Design review of a minibinder against the DUF2510 domain-containing protein of Arachnia propionica

The target was the DUF2510 domain-containing protein from Arachnia propionica.

Target sequence: MAIAVPDGWVLLDREEVNDPRSLVIASSHHLPPVEGIQIHNSPPDVEDAHGPDNDMEFQRDQMVSSLLKTDYASSVRALEPRMIGGTQAWGYSAMITYRDGSTVPTQNWMLWREDGHWSIDVKGFANTSVIPAELIGALDTISFIRPSGTPAAPYTVTTASPSPGPSPSVTES

Starting binder sequence: SSLYVKFIFDNSLILFYKGNQYLVEYEAEEEIEEDYKILNLTVTLKDKKGKEIKLKIRVRQPKEASSIGIVYKAEEIKN

Structure prediction before any mutation:
């Protein structure tokens, strides 16, 4: 998997990330980062999967249903499916209120590939209502590297400045 | 098998379990081990068919780290 790191954002080092199957892009090297992009891969284990293993629409709807029952998530909605790295992804958005009362706009995408489940979490700055457009634009730069016969190199990173959308619209929250 | 957790609130996490994601509430017992905090979690989830699955899992975190919003590798503890 490869992604362009937006200008003004940083890729966290392996030592900063506790999970070897996660990539984290953040606004700075502060720990823990809230704002940014986290990409996580869960390898396939179809013998132990519960429900349809690759039914990402069902899993997305289950997450939305669960979040609607919480008191810390608001403006929860399913997003229109989109292509990420040539694979259809299923997503949802929510405003998450943390313990300190701060709210964070979030967008979460999930997709299934032969190398398993991919989760892509995008978060804006605390106490804002809009995810920075360059983070959303970075999703368009995602490509998947074939893992066949080789342990996946965790990630290929390129330095690029994805163009922000002309006007991000978040009036639907 | 692959098992990961992402803490999102006081007693709630996203469990990445066998190719699926689950929003679950958890009970935790903490231990301190050198520079690490050990969380021994008990979680209950339901699959698509409504079957209840109860897991005991162990998560190792840096002692000084805030855990919110980060995915941690976890280890299933079998009795």
């Amino acid at each position: 998997m490869a992604i362009a790191v937006p200008d003004g954002w940083v890729l966290l080092d392996r030592e900063e990330v506790n999970d070897p199957r996660s990539l984290v892009i953040a606004s700075s090297h502060h720990l823990p980062p809230v704002e940014g992009i986290q990409i996580h891969n869960s390898p396939p284990d179809v013998e132990d999967a519960h429900g349809p293993d690759n039914d990402m629409e069902f899993q997305r709807d289950q997450m939305v249903s669960s979040l609607l029952k919480t008191d810390y998530a608001s403006s929860v909605r399913a997003l229109e499916p989109r292509m990420i790295g040539g694979t259809q992804a299923w997503g949802y958005s929510a405003m998450i209120t943390y313990r300190d009362g701060s709210t964070v706009p979030t967008q979460n995408w999930m997709l299934w590939r032969e190398d398993g489940h991919w989760s892509i979490d995008v978060k804006g700055f605390a106490n804002t209502s809009v995810i920075p457009a360059e983070l959303i634009g970075a999703l368009d730069t995602i490509s998947f590297i074939r893992p066949s016969g080789t342990p996946a190199a965790p990630y290929t990173v390129t330095t690029a400045s994805p163009s922000p959308g002309p006007s991000p619209s978040v009036t639907e929250s | 098998s692959s098992l990961y957790v992402k803490f999102i609130f006081d007693n709630s996490l996203i469990l990445f379990y066998k190719g699926n994601q689950y929003l679950v509430e958890y009970e935790a017992e903490e231990e301190i081990e050198e520079d690490y905090k050990i969380l021994n979690l008990t979680v209950t989830l339901k699959d698509k068919k409504g079957k209840e699955i109860k897991l005991k899992i162990r998560v190792r975190q840096p002692k000084e780290a805030s855990s919110i919003g980060i995915v941690y590798k976890a280890e299933e503890i079998k009795n």

All structures and binding effects were computed rather than measured.

Y22H, in the binder's third strand, had a neutral influence on predicted binding. Tyr22 had only grazed the target's Gln62 and Met63, and His22 found no lasting partner. The salt bridge from binder Lys18 to target Asp48 and the packing of binder Lys48 on target Phe58 disappeared at no evident cost. The starting design remained the parent sequence.

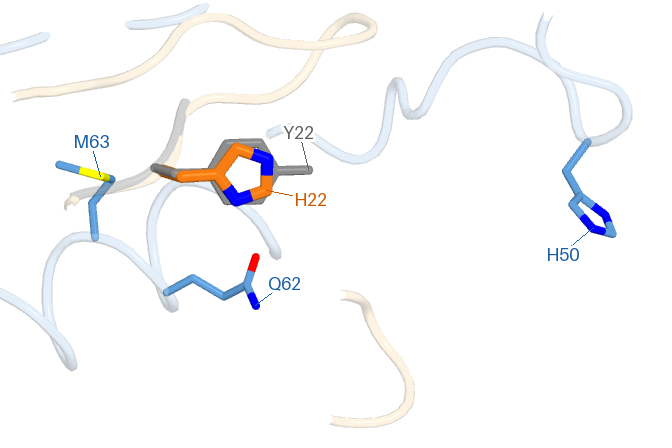
Y22H with target His50, Gln62 and Met63, showing the old side chain in gray, the new one in orange and target residues in blue. Dashes in these pictures mark polar contacts in a single prediction; some don't hold up in repeat predictions, and the text doesn't count them.

For I70E, in the seventh strand, the predicted outcome was a large gain of affinity. Ile70 had rested on target Pro32, whereas Glu70 made no consistent contact. The binder shifted, gaining hydrogen bonds from its Tyr4 and Lys6 to target His117 and Ser119, respectively, while its Phe16 left target His40 and Ser119. The benefit may have come from this repositioning, since the glutamate had no contact to account for it. This mutant became the parent sequence.

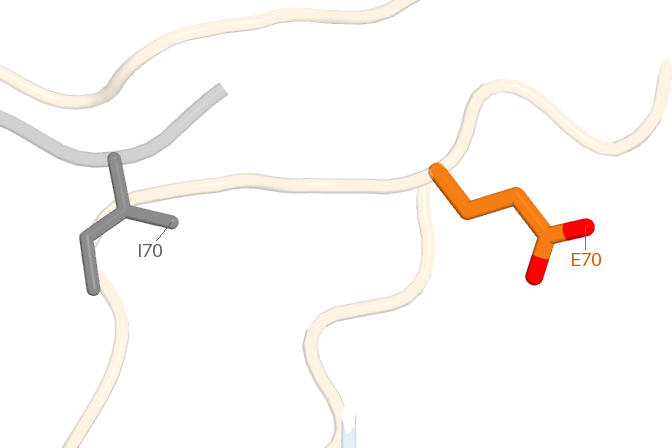
I70E with the old binder laid onto the new pose and no target residue close enough to draw.

The mutant carrying E25I fell far short of the parent sequence in predicted binding and was dropped. Glu25, in the third strand, had only brushed target Tyr72, yet with isoleucine the binder could not be placed reliably. So faint a contact did not explain the loss.

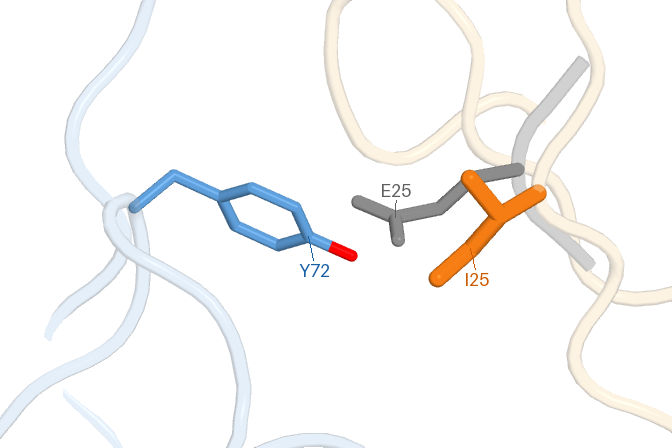
E25I with target Tyr72.

Swapping in G19L gave a much weaker predicted binder, and glycine was retained. Gly19, in a loop, had formed a backbone hydrogen bond to target Gln59, and the mutant had no dependable binding pose. Leucine may have been too bulky here, or unable to adopt a backbone shape that glycine allows.

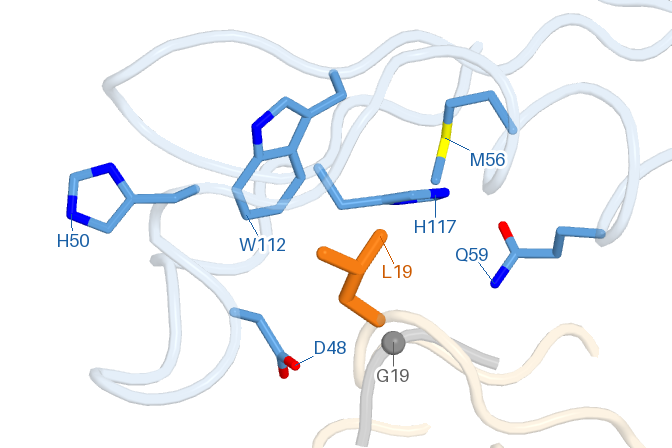
G19L with target Asp48, His50, Met56, Gln59, Trp112 and His117.

When I8V and E25M were introduced together, predicted binding weakened sharply. Ile8, in the first strand, had packed against target Tyr72, which binder Glu25 touched lightly. The mutant yielded no trustworthy complex, so the damage could not be traced to particular contacts or to either replacement alone. Neither was kept.

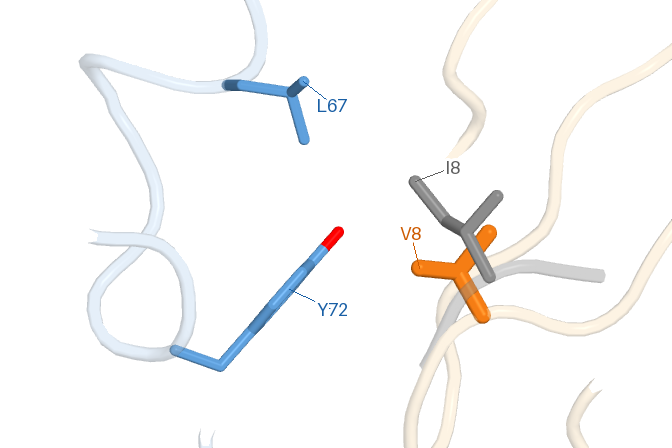
I8V with target Leu67 and Tyr72.

L23Q, in the third strand, strongly disfavored predicted binding and was set aside. Leu23 had lain against Ser66 and Leu67 on a target helix, and no convincing pose emerged with glutamine. Its long polar side chain may have been hard to accommodate there, which need not mean that leucine itself was required.

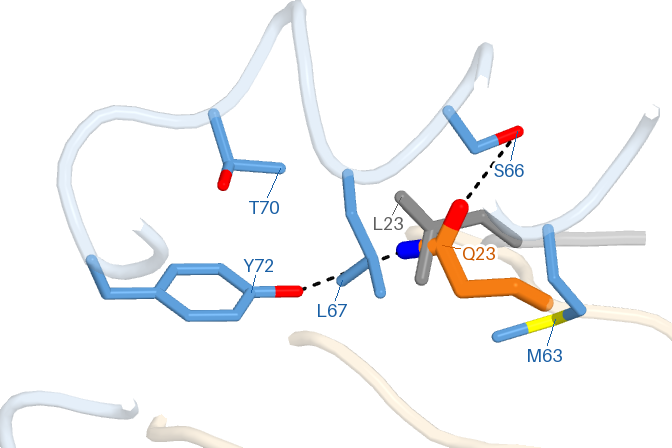
L23Q with target Met63, Ser66, Leu67, Thr70 and Tyr72.

For F9A, the prediction was essentially no change in affinity. Phe9, in the first strand, had packed against target Tyr72 and Tyr98, while alanine reached only Tyr72. The pose shifted, bringing binder Tyr4 onto target Asp19 and Arg21 but breaking the hydrogen bonds from binder Tyr4 and Lys6 to target His117 and Ser119. The aromatic ring appeared dispensable, and the parent sequence stayed as it was.

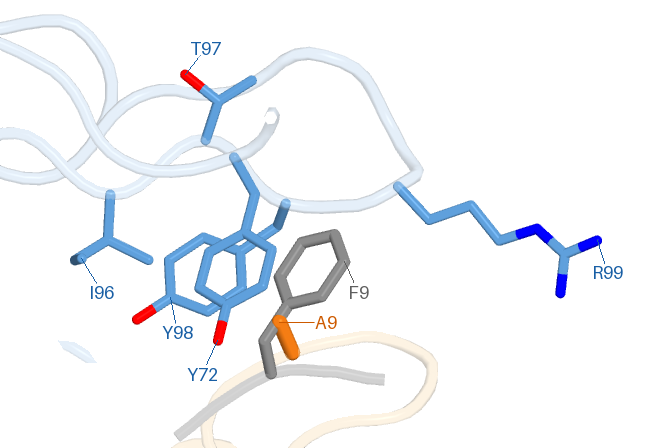
F9A with target Tyr72, Ile96, Thr97, Tyr98 and Arg99.

The binder carrying I8L underperformed the parent sequence in modelled binding and was not kept. Leu8 lay against target Ile96 instead of Tyr72. Binder Asn11 gained a hydrogen bond to target Arg99, but binder Ser67 lost its backbone hydrogen bond to target Gln38. The two side chains are the same size, so isoleucine's branching probably suited the surface beside target Tyr72 better.

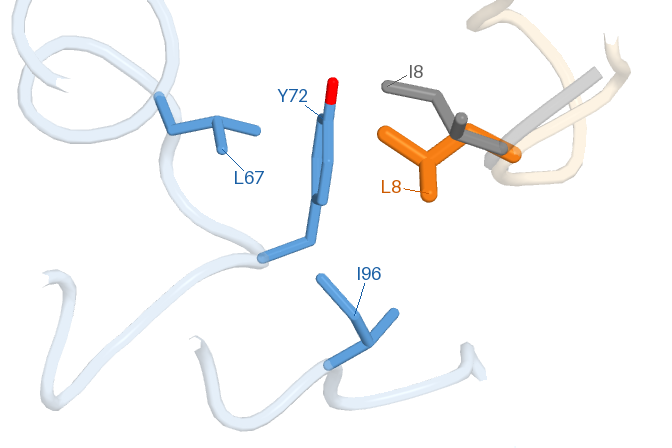
I8L with target Leu67, Tyr72 and Ile96.

With L23S swapped in, the mutant was expected to bind much like the parent sequence, which was left unchanged. Ser23 touched target Met63 in place of Ser66 and Leu67. The binder moved, its Ser2 meeting target Pro43 and its Lys6 trading a hydrogen bond with target Ser119 for one with Gln38. Since serine is also polar, the trouble with glutamine was more plausibly size or shape than polarity alone.

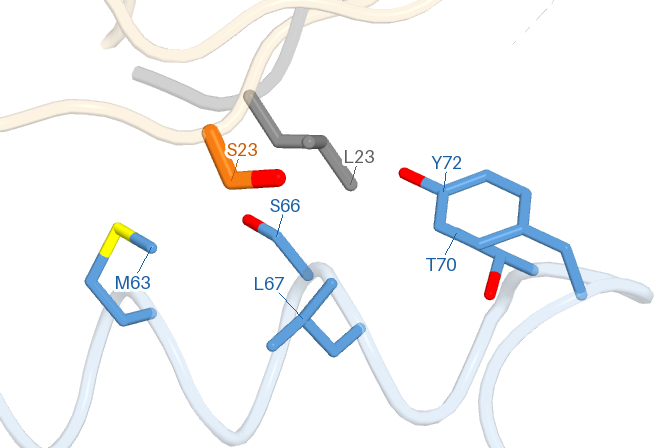
L23S with target Met63, Ser66, Leu67, Thr70 and Tyr72.

When A65N was introduced, computed binding weakened greatly, and alanine was retained. Ala65, in a loop, had sat in light contact with target residues including Leu12, Val17, Leu31 and Pro33. Asn65 instead pressed against target Pro32 in a shifted pose, where binder Ile8 left target Tyr72 and binder Tyr4 lost its hydrogen bond to target His117. A larger, polar residue probably fitted poorly into this largely hydrophobic spot.

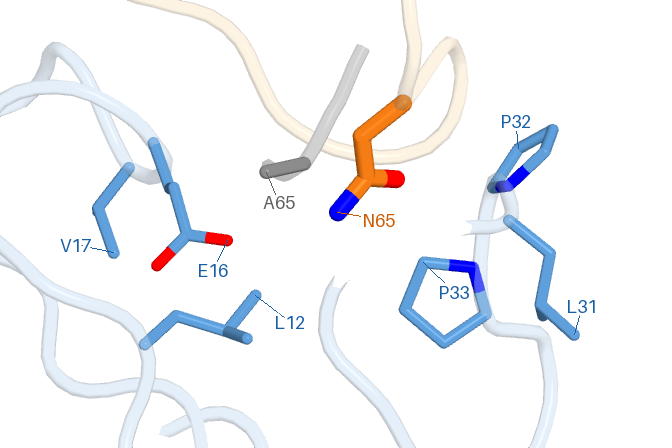
A65N with target Leu12, Glu16, Val17, Leu31, Pro32 and Pro33.

Y4L, in the first strand, disfavored predicted binding and was dropped. Tyr4 had packed against target His40 and Ser42 and hydrogen-bonded to His117. Leu4 touched target Asp19, Arg21 and His40 but had no hydroxyl to offer. As the pose moved, binder Lys6 also lost its hydrogen bond to target Ser119. Tyrosine's reach and partly polar character seemed better matched to this polar patch.

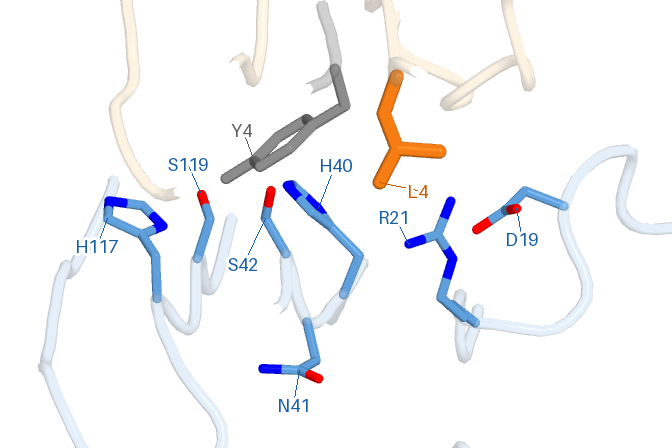
Y4L with target Asp19, Arg21, His40, Ser42, His117 and Ser119.

For N20I, in the third strand, the predicted outcome was a gain of affinity. Asn20 had only skimmed target His50 and Gln59, whereas Ile20 packed against Gln59, probably because a nonpolar side chain can rest along glutamine's carbon stem. A change of pose may also have contributed: binder Ser2 and Tyr4 met target Pro43 and Asp19, although binder Tyr4 and Lys6 gave up their hydrogen bonds to target His117 and Ser119. N20I joined I70E in the parent sequence.

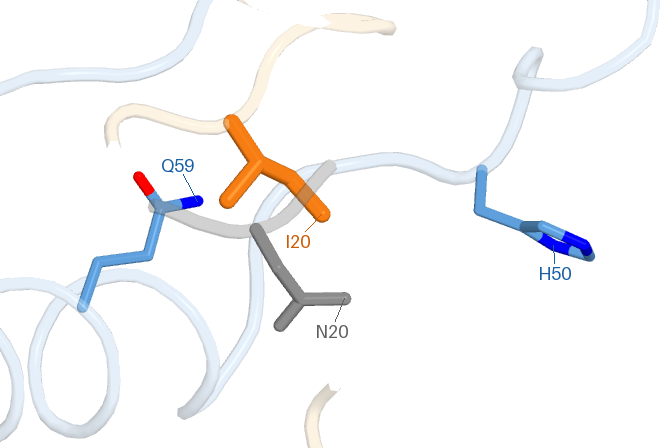
N20I with target His50 and Gln59.

The mutant carrying K46R trailed the parent sequence in predicted binding and did not replace it. Lys46, in the fifth strand, had made glancing contact with target Gln62, and Arg46 had no stable partner. Binder Gly69 lost its backbone hydrogen bond to target Gln38, but the contacts offered no clear explanation for the decline.

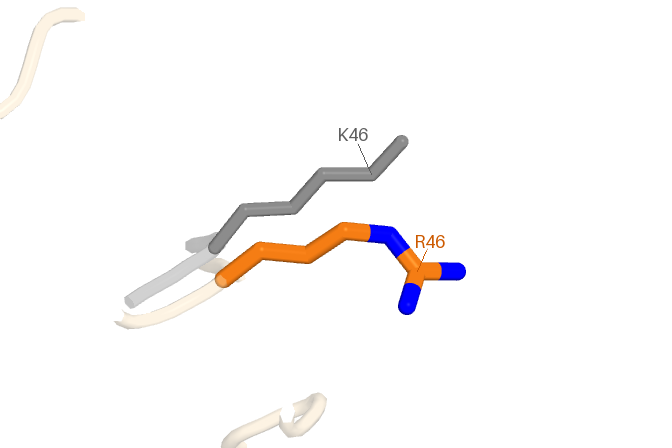
K46R, with no target residue close enough to draw.

Swapping in F9L and K46R together produced a stronger predicted binder. Leu9 kept phenylalanine's contacts with target Tyr72 and Tyr98 and added Arg99, while binder Arg46 again found no steady partner. Binder Asn11 gained a hydrogen bond to target Arg99 and binder Ser66 met target Pro32, although binder Gly69 again lost its bond. Because K46R alone had been unfavorable, F9L was the likely source of the gain, perhaps by fitting this hydrophobic patch better than a flat ring. Both replacements entered the parent sequence.

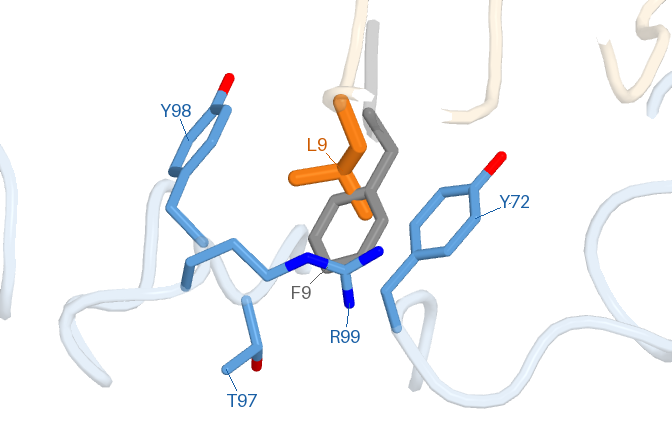
F9L with target Tyr72, Thr97, Tyr98 and Arg99.

When Q21S was introduced, predicted binding weakened, and glutamine was retained. Gln21, in the third strand, had hydrogen-bonded to target Tyr92, Asn108 and Ser119 and lain against Met110 and His117. Ser21 kept only the backbone hydrogen bond to target Gln59, presumably being too short to reach the rest. Binder Ile14 also lost its contact with target Met63, and binder Gly19 its bond to target Gln59.

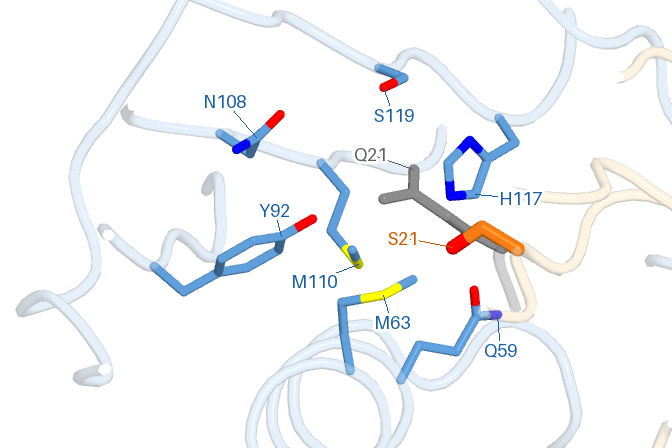
Q21S with target Gln59, Met63, Tyr92, Asn108, Met110, His117 and Ser119.

The best design carried F9L, N20I, K46R and I70E. Its interface was modelled with confidence, and it was predicted to bind far better than the starting binder.

Final sequence: SSLYVKFILDNSLILFYKGIQYLVEYEAEEEIEEDYKILNLTVTLRDKKGKEIKLKIRVRQPKEASSIGEVYKAEEIKN

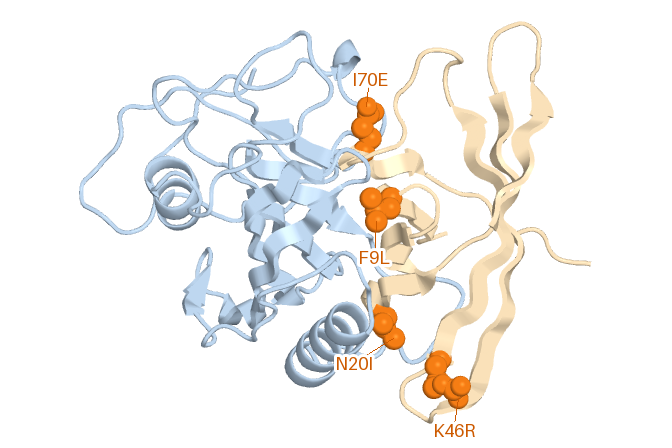
The whole final complex, with the target in pale blue, the binder in pale orange and the side chains that differ from the start as orange spheres.

Overall, the predictions favored an interface carried mainly by the binder's first three strands. They preferred Tyr4 against the polar patch around target His40, a branched Ile8 on target Tyr72, and probably Leu9 beside target Tyr72, Tyr98 and Arg99. They also favored a nonpolar Ile20 on target Gln59 and a long, hydrogen-bonding Gln21 reaching target Tyr92, Asn108 and Ser119. Glutamate was much preferred to isoleucine at binder position 70, and in the final model it hydrogen-bonded to target Asn18. Salt bridges from binder Lys6, Asp10 and Lys48 to target Asp121, Arg99 and Asp55, respectively, were present but untested.

Within the binder, the predictions tolerated His22, Ala9 and Ser23. They argued strongly against enlarging Gly19 to leucine or Ala65 to asparagine, and against Gln23, Ile25 and the pairing of Val8 with Met25. Leu4, Leu8, Ser21 and Arg46 without Leu9 were also disfavored, though less severely.